Scientist: The target is a cupin type-2 domain-containing protein: MTKNENVKNGVIFPVGEENPYGTFFSGKSYLDMLVNDPDIDVSVGNVTFEPGTRNNWHVHYGYQILLVTGGEGWYQEAGKPARHLVPGDVVVAKKDVKHWHGATKDSWFEHLAITSGKSEFLEPVSDTEYNELEVK

The starting antibody Fv, numbered sequentially along each chain, is: VH: QVQLVQSGAEVKKPGASVKVSCKAFGYTFTSHLMHWVRQAPGQGLEWVGWIFIKFGDTNYAQKFQGRVTMTRDTSISTAYMELSRLRSDDTAVYYCARLAKRINGLDIWGQGTMVTVSS VL: DIQMTQSPSSVSASVGDRVTIACRASESIDNYLNWYQQRPGKAPQLLIYAASKLASGVPSRFSGSGSGTDFTLTINSLQPEDFATYYCQQSYGSRFTFGGGTKLEIK

The predicted pose of the binder on its target:
Amino acid sequence: MTKNENVKNGVIFPVGEENPYGTFFSGKSYLDMLVNDPDIDVSVGNVTFEPGTRNNWHVHYGYQILLVTGGEGWYQEAGKPARHLVPGDVVVAKKDVKHWHGATKDSWFEHLAITSGKSEFLEPVSDTEYNELEVK
Amino acid sequence: QVQLVQSGAEVKKPGASVKVSCKAFGYTFTSHLMHWVRQAPGQGLEWVGWIFIKFGDTNYAQKFQGRVTMTRDTSISTAYMELSRLRSDDTAVYYCARLAKRINGLDIWGQGTMVTVSS
Amino acid sequence: DIQMTQSPSSVSASVGDRVTIACRASESIDNYLNWYQQRPGKAPQLLIYAASKLASGVPSRFSGSGSGTDFTLTINSLQPEDFATYYCQQSYGSRFTFGGGTKLEIK
Repeated sequence: MTKNENVKNGVIFPVGEENPYGTFFSGKSYLDMLVNDPDIDVSVGNVTFEPGTRNNWHVHYGYQILLVTGGEGWYQEAGKPARHLVPGDVVVAKKDVKHWHGATKDSWFEHLAITSGKSEFLEPVSDTEYNELEVK
Repeated sequence: QVQLVQSGAEVKKPGASVKVSCKAFGYTFTSHLMHWVRQAPGQGLEWVGWIFIKFGDTNYAQKFQGRVTMTRDTSISTAYMELSRLRSDDTAVYYCARLAKRINGLDIWGQGTMVTVSS
Repeated sequence: DIQMTQSPSSVSASVGDRVTIACRASESIDNYLNWYQQRPGKAPQLLIYAASKLASGVPSRFSGSGSGTDFTLTINSLQPEDFATYYCQQSYGSRFTFGGGTKLEIK
């Protein structure tokens, strides 16, 4: 039985278009920019991940705050165990911390991203690494 | 009918700047990253960087940090690359190239713009 | 940055030959490796992506293989239009790098 197959239920923000940053994701994702104003020093995007989809390892030269709004996902900092994410969870990725996030194998995943400063995407998260993760 | 059309050849003196344009046709310009790649005469390909067309964020190769600026004007589907403080070893053909939406490859290339830096 | 090394730098071959070109990455890039063909005086064209997948319109005589650090482009039954320079390029992460190129010349 797949969890949260209909992520549209309880989704508040638009899914948007296929993610133009998709080259830095393993799998298909969607992006809608809610705040992208040159006079505002953060951006706010709604990011939706198909099951099994995750971004590459990356860093922010400012920070990133994730507000989980739907489905189930993972967040992992380099050298630490992955954290399972559910709606209502809040993640703070601090300056220069290498991390990744994305959907679980069996669920859509959706979060808001509040991002300050430049981001740099690094290597992909391998299928081997990703597929060893278990929801407990 | 998807194509990228670049501005014409430029001759510059050392210390000047050059701005190359790249106009997109036949696809949704804002849905792709645009890469810039250069090739000195008789040499291989060298990656300069990319711009994310929709939002304007950039990533530059280390050797060009501080000298290159990539911009775009979405109202005319045109990307730009400006290289400042030119020196003779910047003489090259400069290409724009579209990153394919679902593949991680440069699938459409402009015809190239020759930039010659000489005194 | 990830360094890409191509060998040989040039190769001479005849129409109908089978040609193999090697590319090595300085660190593992899984299958994030592309190949480009550049004919004299022309822009490069995407040939292979994801190490082994043919780009649209590319003839089946071209094939790619490898993963990790070692990759190979193979051209079976070389045609006159295949005399060109070939570049590998890693697409691992956000910063691309190209190999030095392999010029394929008529013998």

The structures and binding effects described, however plausible, are predictions, not measurements.

What does heavy G105→D do?

Colleague: This CDR-H3 glycine has no lasting contact with the target, yet the predicted effect is strongly negative. The antibody can no longer be placed with confidence. Contacts don't explain this, though the loop may need glycine's flexibility.

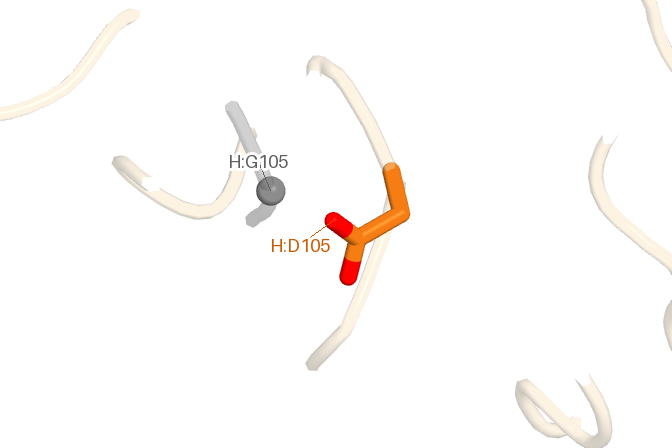
Heavy G105→D, with no target residue near enough to draw; close-ups show old side chains in gray, new ones in orange and target residues in blue. Throughout, dashed lines are the polar contacts of just the one model drawn; the description keeps to bonds found in a majority of the models.

Scientist: What about heavy D57→M, in CDR-H2?

Colleague: The aspartate lies against target Y21 and hydrogen-bonds to it. The design comes out far behind in the prediction, with no reliable binding orientation. Methionine probably cannot stand in for that hydrogen bond.

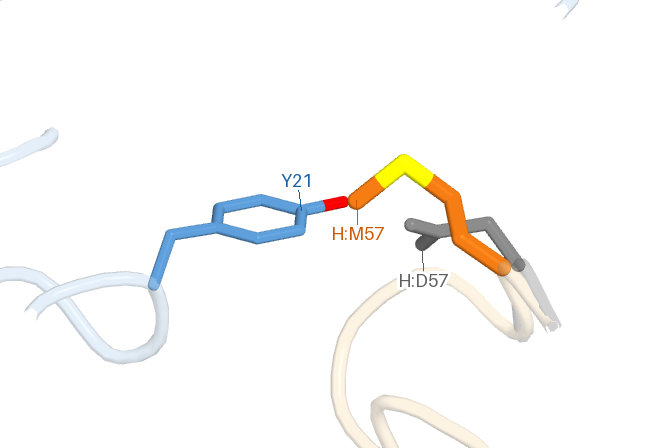
Heavy D57→M laid onto the earlier design's pose, beside target Y21.

Scientist: And light S94→V, in CDR-L3?

Colleague: The serine touches target F24 and F121 and hydrogen-bonds to the latter's backbone. Valine has a large negative predicted effect and leaves the complex uncertain. A branched, nonpolar group may fit poorly so near the target's backbone.

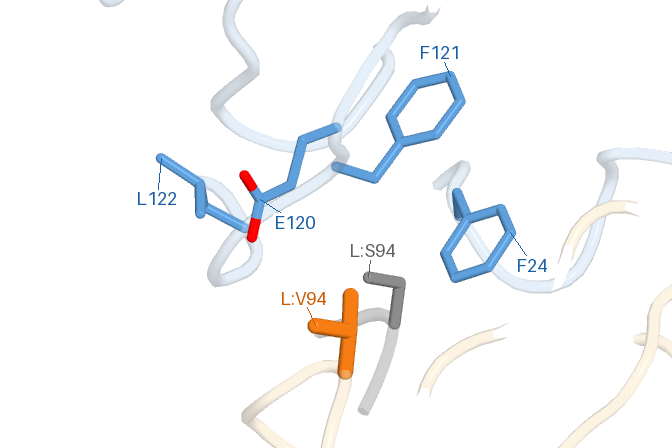
Light S94→V with target F24, E120, F121 and L122.

Scientist: How does heavy F52→N fare?

Colleague: This CDR-H2 ring rests on target P20 and Y21. The predicted effect is positive, so this design becomes the template, the basis for further replacements. Asparagine keeps only the Y21 contact. Elsewhere, heavy K101 gains a salt bridge to target E18, while heavy F55 loses target N36 and light S94 loses its backbone hydrogen bond. The smaller side chain may let the loops settle differently.

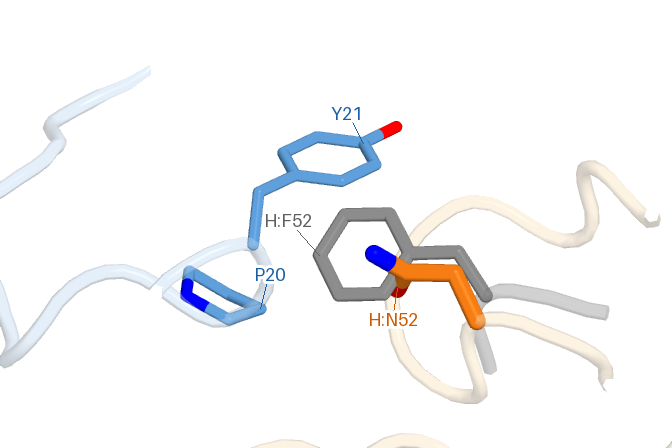
Heavy F52→N with target P20 and Y21.

Scientist: What happens with light S94→L?

Colleague: In the template, the serine leans on target F24 alone. Leucine falls far behind in the prediction, and no dependable arrangement emerges. It is probably too bulky and nonpolar for this spot.

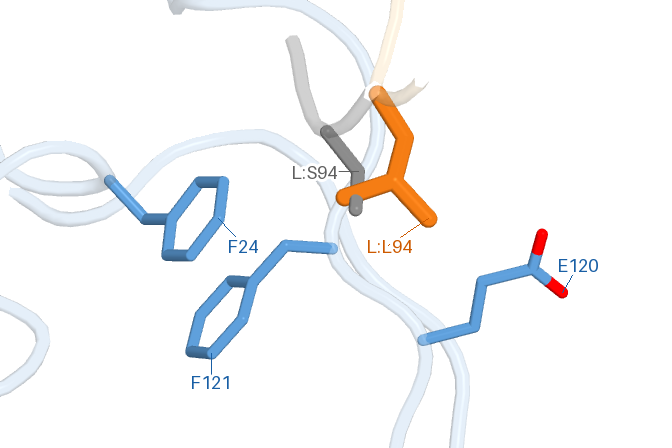
Light S94→L with target F24, E120 and F121.

Scientist: And next door, light R95→H?

Colleague: The arginine only grazes target E120. The predicted effect is negative. Histidine grazes the same residue, so contacts offer little explanation, though losing positive charge near a glutamate could matter.

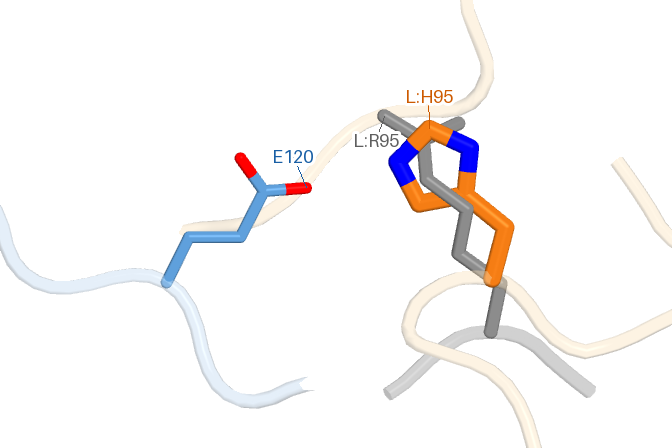
Light R95→H beside target E120.

Scientist: What does light S94→Y give?

Colleague: Exchanging the serine beside target F24 for tyrosine is strongly negative in the prediction. The antibody's placement becomes unreliable, which suggests there is no room for a ring, even with an aromatic neighbour.

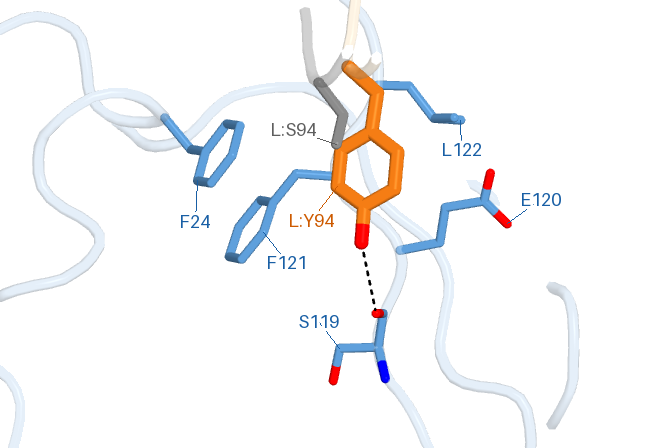
Light S94→Y with target F24 and S119 through L122.

Scientist: And light S94→D?

Colleague: Again the serine touching target F24 is replaced, and the design lands far behind in the prediction, without a trustworthy binding mode. Aspartate's charge may be costly to bury, or repelled by nearby target E120.

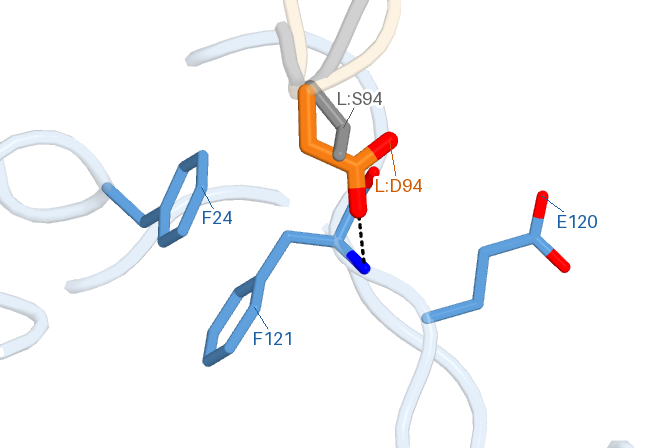
Light S94→D with target F24, E120 and F121.

Scientist: How about light G93→E?

Colleague: This CDR-L3 glycine brushes target F24, N56, L122, E123 and P124. The predicted effect is very negative, and the complex is poorly defined. With so much target close by, a long, charged side chain probably has nowhere to go.

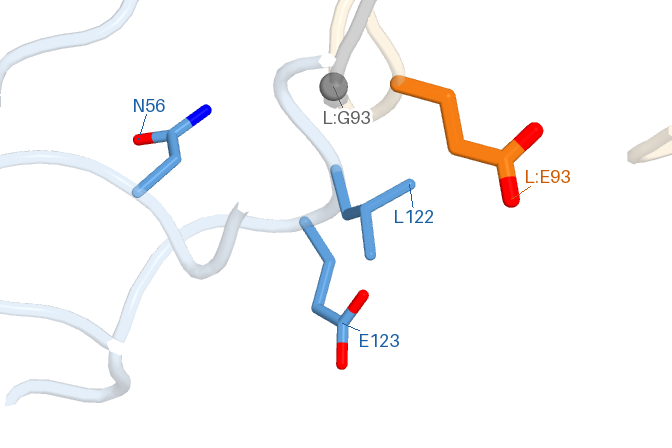
Light G93→E with target N56, L122 and E123.

Scientist: What comes of heavy F55→R, in CDR-H2?

Colleague: The phenylalanine covers a hydrophobic patch formed by target Y21, L31 and M33. Arginine puts the design far behind in the prediction, with no convincing fit. The likely cause is a charge pressed against a nonpolar surface.

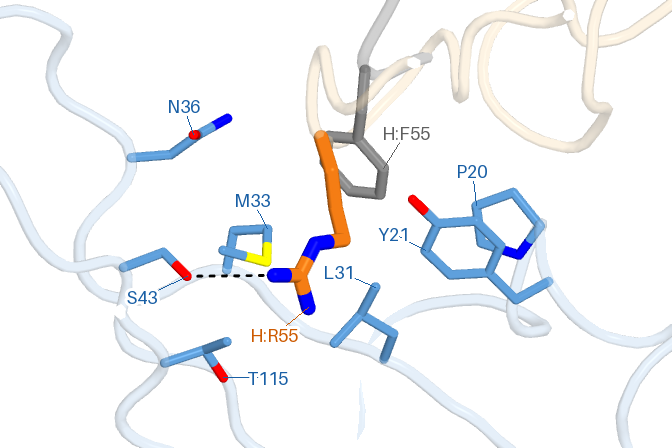
Heavy F55→R among target residues including Y21, L31, M33 and N36.

Scientist: And heavy N104→L, in CDR-H3?

Colleague: The asparagine hydrogen-bonds to target T23. Leucine comes out behind in the prediction. It still touches that threonine, but nonpolar contact apparently doesn't repay the lost bond.

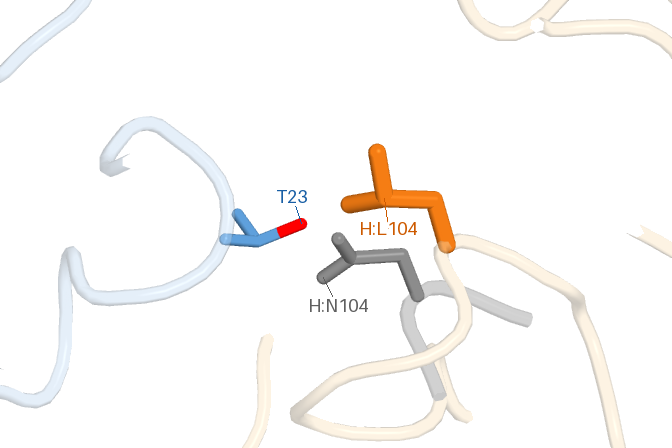
Heavy N104→L beside target T23.

Scientist: What about light S94→N?

Colleague: Compared with the serine resting on target F24, the predicted effect is negative, though less so than for valine, leucine, tyrosine or aspartate. Asparagine keeps that contact and hydrogen-bonds to the backbone of target F121. The position seems to prefer a neutral, polar side chain, with extra size costing more than the bond returns.

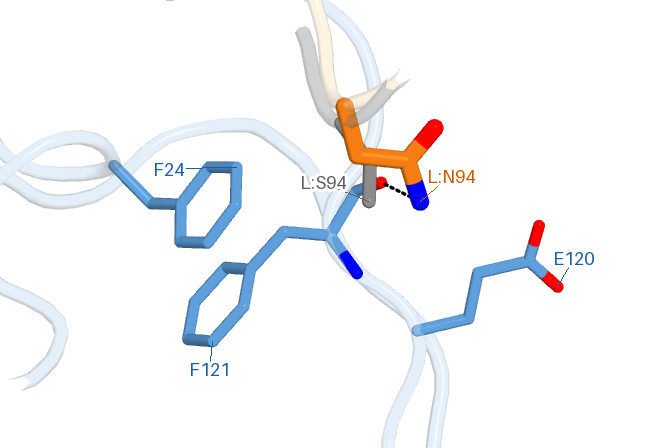
Light S94→N with target F24, E120 and F121.

Scientist: How does heavy F55→L compare?

Colleague: The ring sits on target Y21, L31 and M33. The design comes out about level in the prediction, so the template keeps phenylalanine. Leucine reaches the same residues. Heavy L33 and W50 pick up contact with target Y21 while heavy D57 stops packing against it, and light S94 regains its bond to target F121. Taken with the arginine result, this suggests hydrophobicity matters here more than aromaticity.

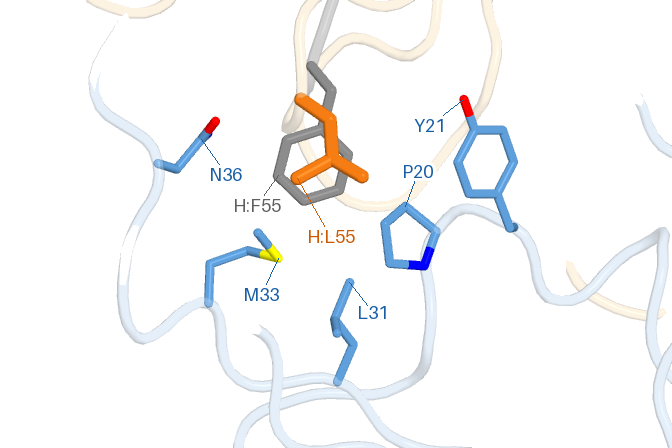
Heavy F55→L with target P20, Y21, L31, M33 and N36.

Scientist: And its neighbour, heavy K54→Y?

Colleague: The lysine forms a salt bridge with target E17 and touches target P20. Tyrosine comes out ahead in the prediction and enters the template. It gives up the bridge, keeps P20 and reaches target M33. Heavy W50 gains contact with target Y21 and heavy R102 with target K28, while heavy D57 keeps only its hydrogen bond. Covering more of the hydrophobic patch may be worth more than the charge pair.

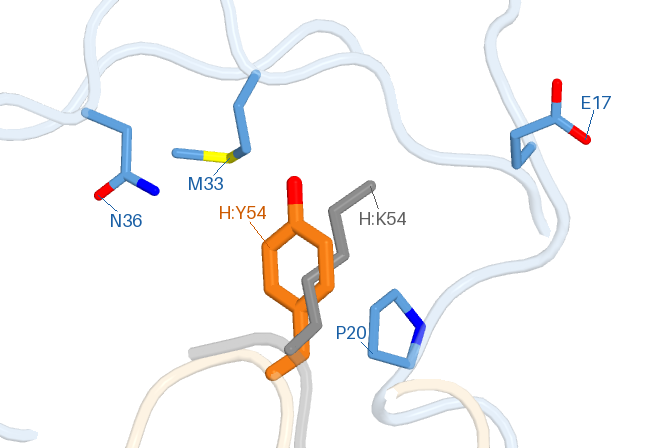
Heavy K54→Y with target E17, P20, M33 and N36.

Scientist: What does heavy D57→L do on this template?

Colleague: The aspartate's remaining contact is that hydrogen bond to target Y21. The predicted effect is strongly negative, and no credible docking results. As with methionine, a nonpolar side chain probably removes an important polar anchor.

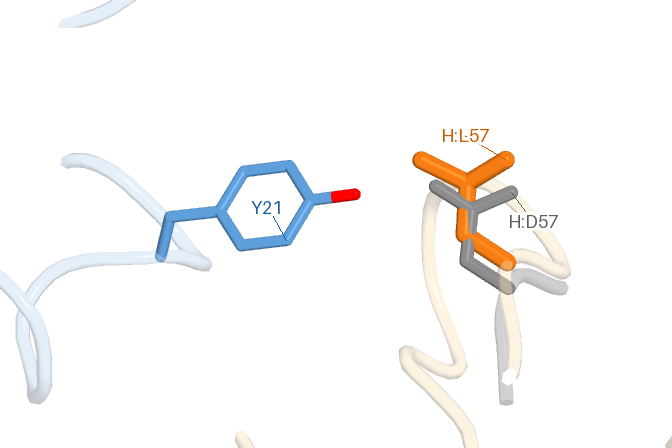
Heavy D57→L beside target Y21.

Scientist: And heavy L106→D, in CDR-H3?

Colleague: The leucine makes no consistent target contact. The predicted effect is positive, and the replacement is kept. Aspartate makes no steady contact either, but other residues shift. Heavy L33, D57 and K101 gain packing against target T23, Y21 and G22 respectively, while heavy W50, F55 and L99 lose it against target Y21, P20 and T23. The loop may be reshaped, but the contacts don't establish the cause.

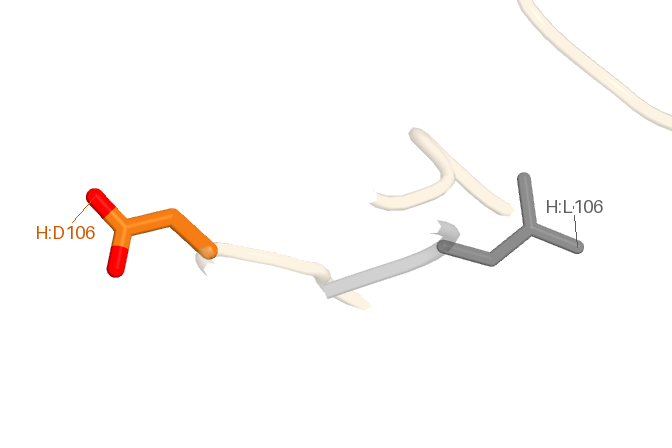
Heavy L106→D, with the old binder laid onto the new pose and no target residue near enough to draw.

Scientist: Which design is best overall?

Colleague: The one carrying heavy F52→N/K54→Y/L106→D, with the light chain unchanged. It comes out far ahead of the start in the prediction, with a confidently modelled interface.

Its sequence is: VH: QVQLVQSGAEVKKPGASVKVSCKAFGYTFTSHLMHWVRQAPGQGLEWVGWINIYFGDTNYAQKFQGRVTMTRDTSISTAYMELSRLRSDDTAVYYCARLAKRINGDDIWGQGTMVTVSS VL: DIQMTQSPSSVSASVGDRVTIACRASESIDNYLNWYQQRPGKAPQLLIYAASKLASGVPSRFSGSGSGTDFTLTINSLQPEDFATYYCQQSYGSRFTFGGGTKLEIK

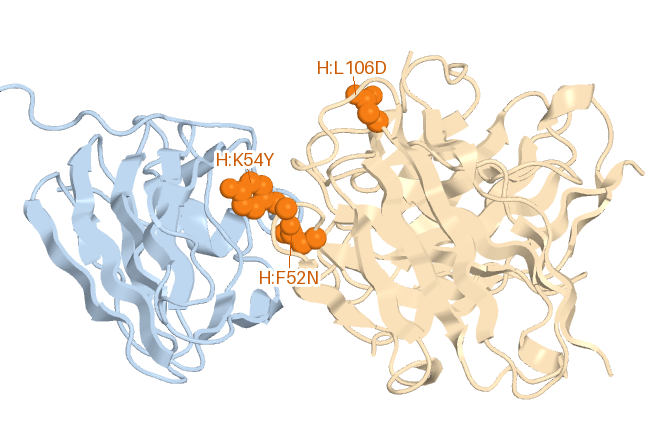
The whole final complex, with the target pale blue, the binder pale orange and side chains that differ from the start as orange spheres.

Scientist: So what does this target want from a binder?

Colleague: The predictions favor a CDR-H2 built around target P20, Y21, L31 and M33: tyrosine at heavy 54, a hydrophobic phenylalanine or leucine at heavy 55, asparagine over phenylalanine at heavy 52, and heavy D57 hydrogen-bonding to target Y21.

Around that core, heavy L33 and W50 cover target F24, heavy K101 and R102 pair with target E18 and D127 respectively, and light Y32 and Y92 rest on target P124, although no replacement tests those roles.

The predictions also favor glycine at heavy 105 and light 93, small polar serine at light 94, arginine at light 95, asparagine at heavy 104 and aspartate at heavy 106, so positions with little direct contact deserve care too. They disfavor nonpolar residues at heavy 57, positive charge at heavy 55, and added bulk or negative charge at light 93 and 94.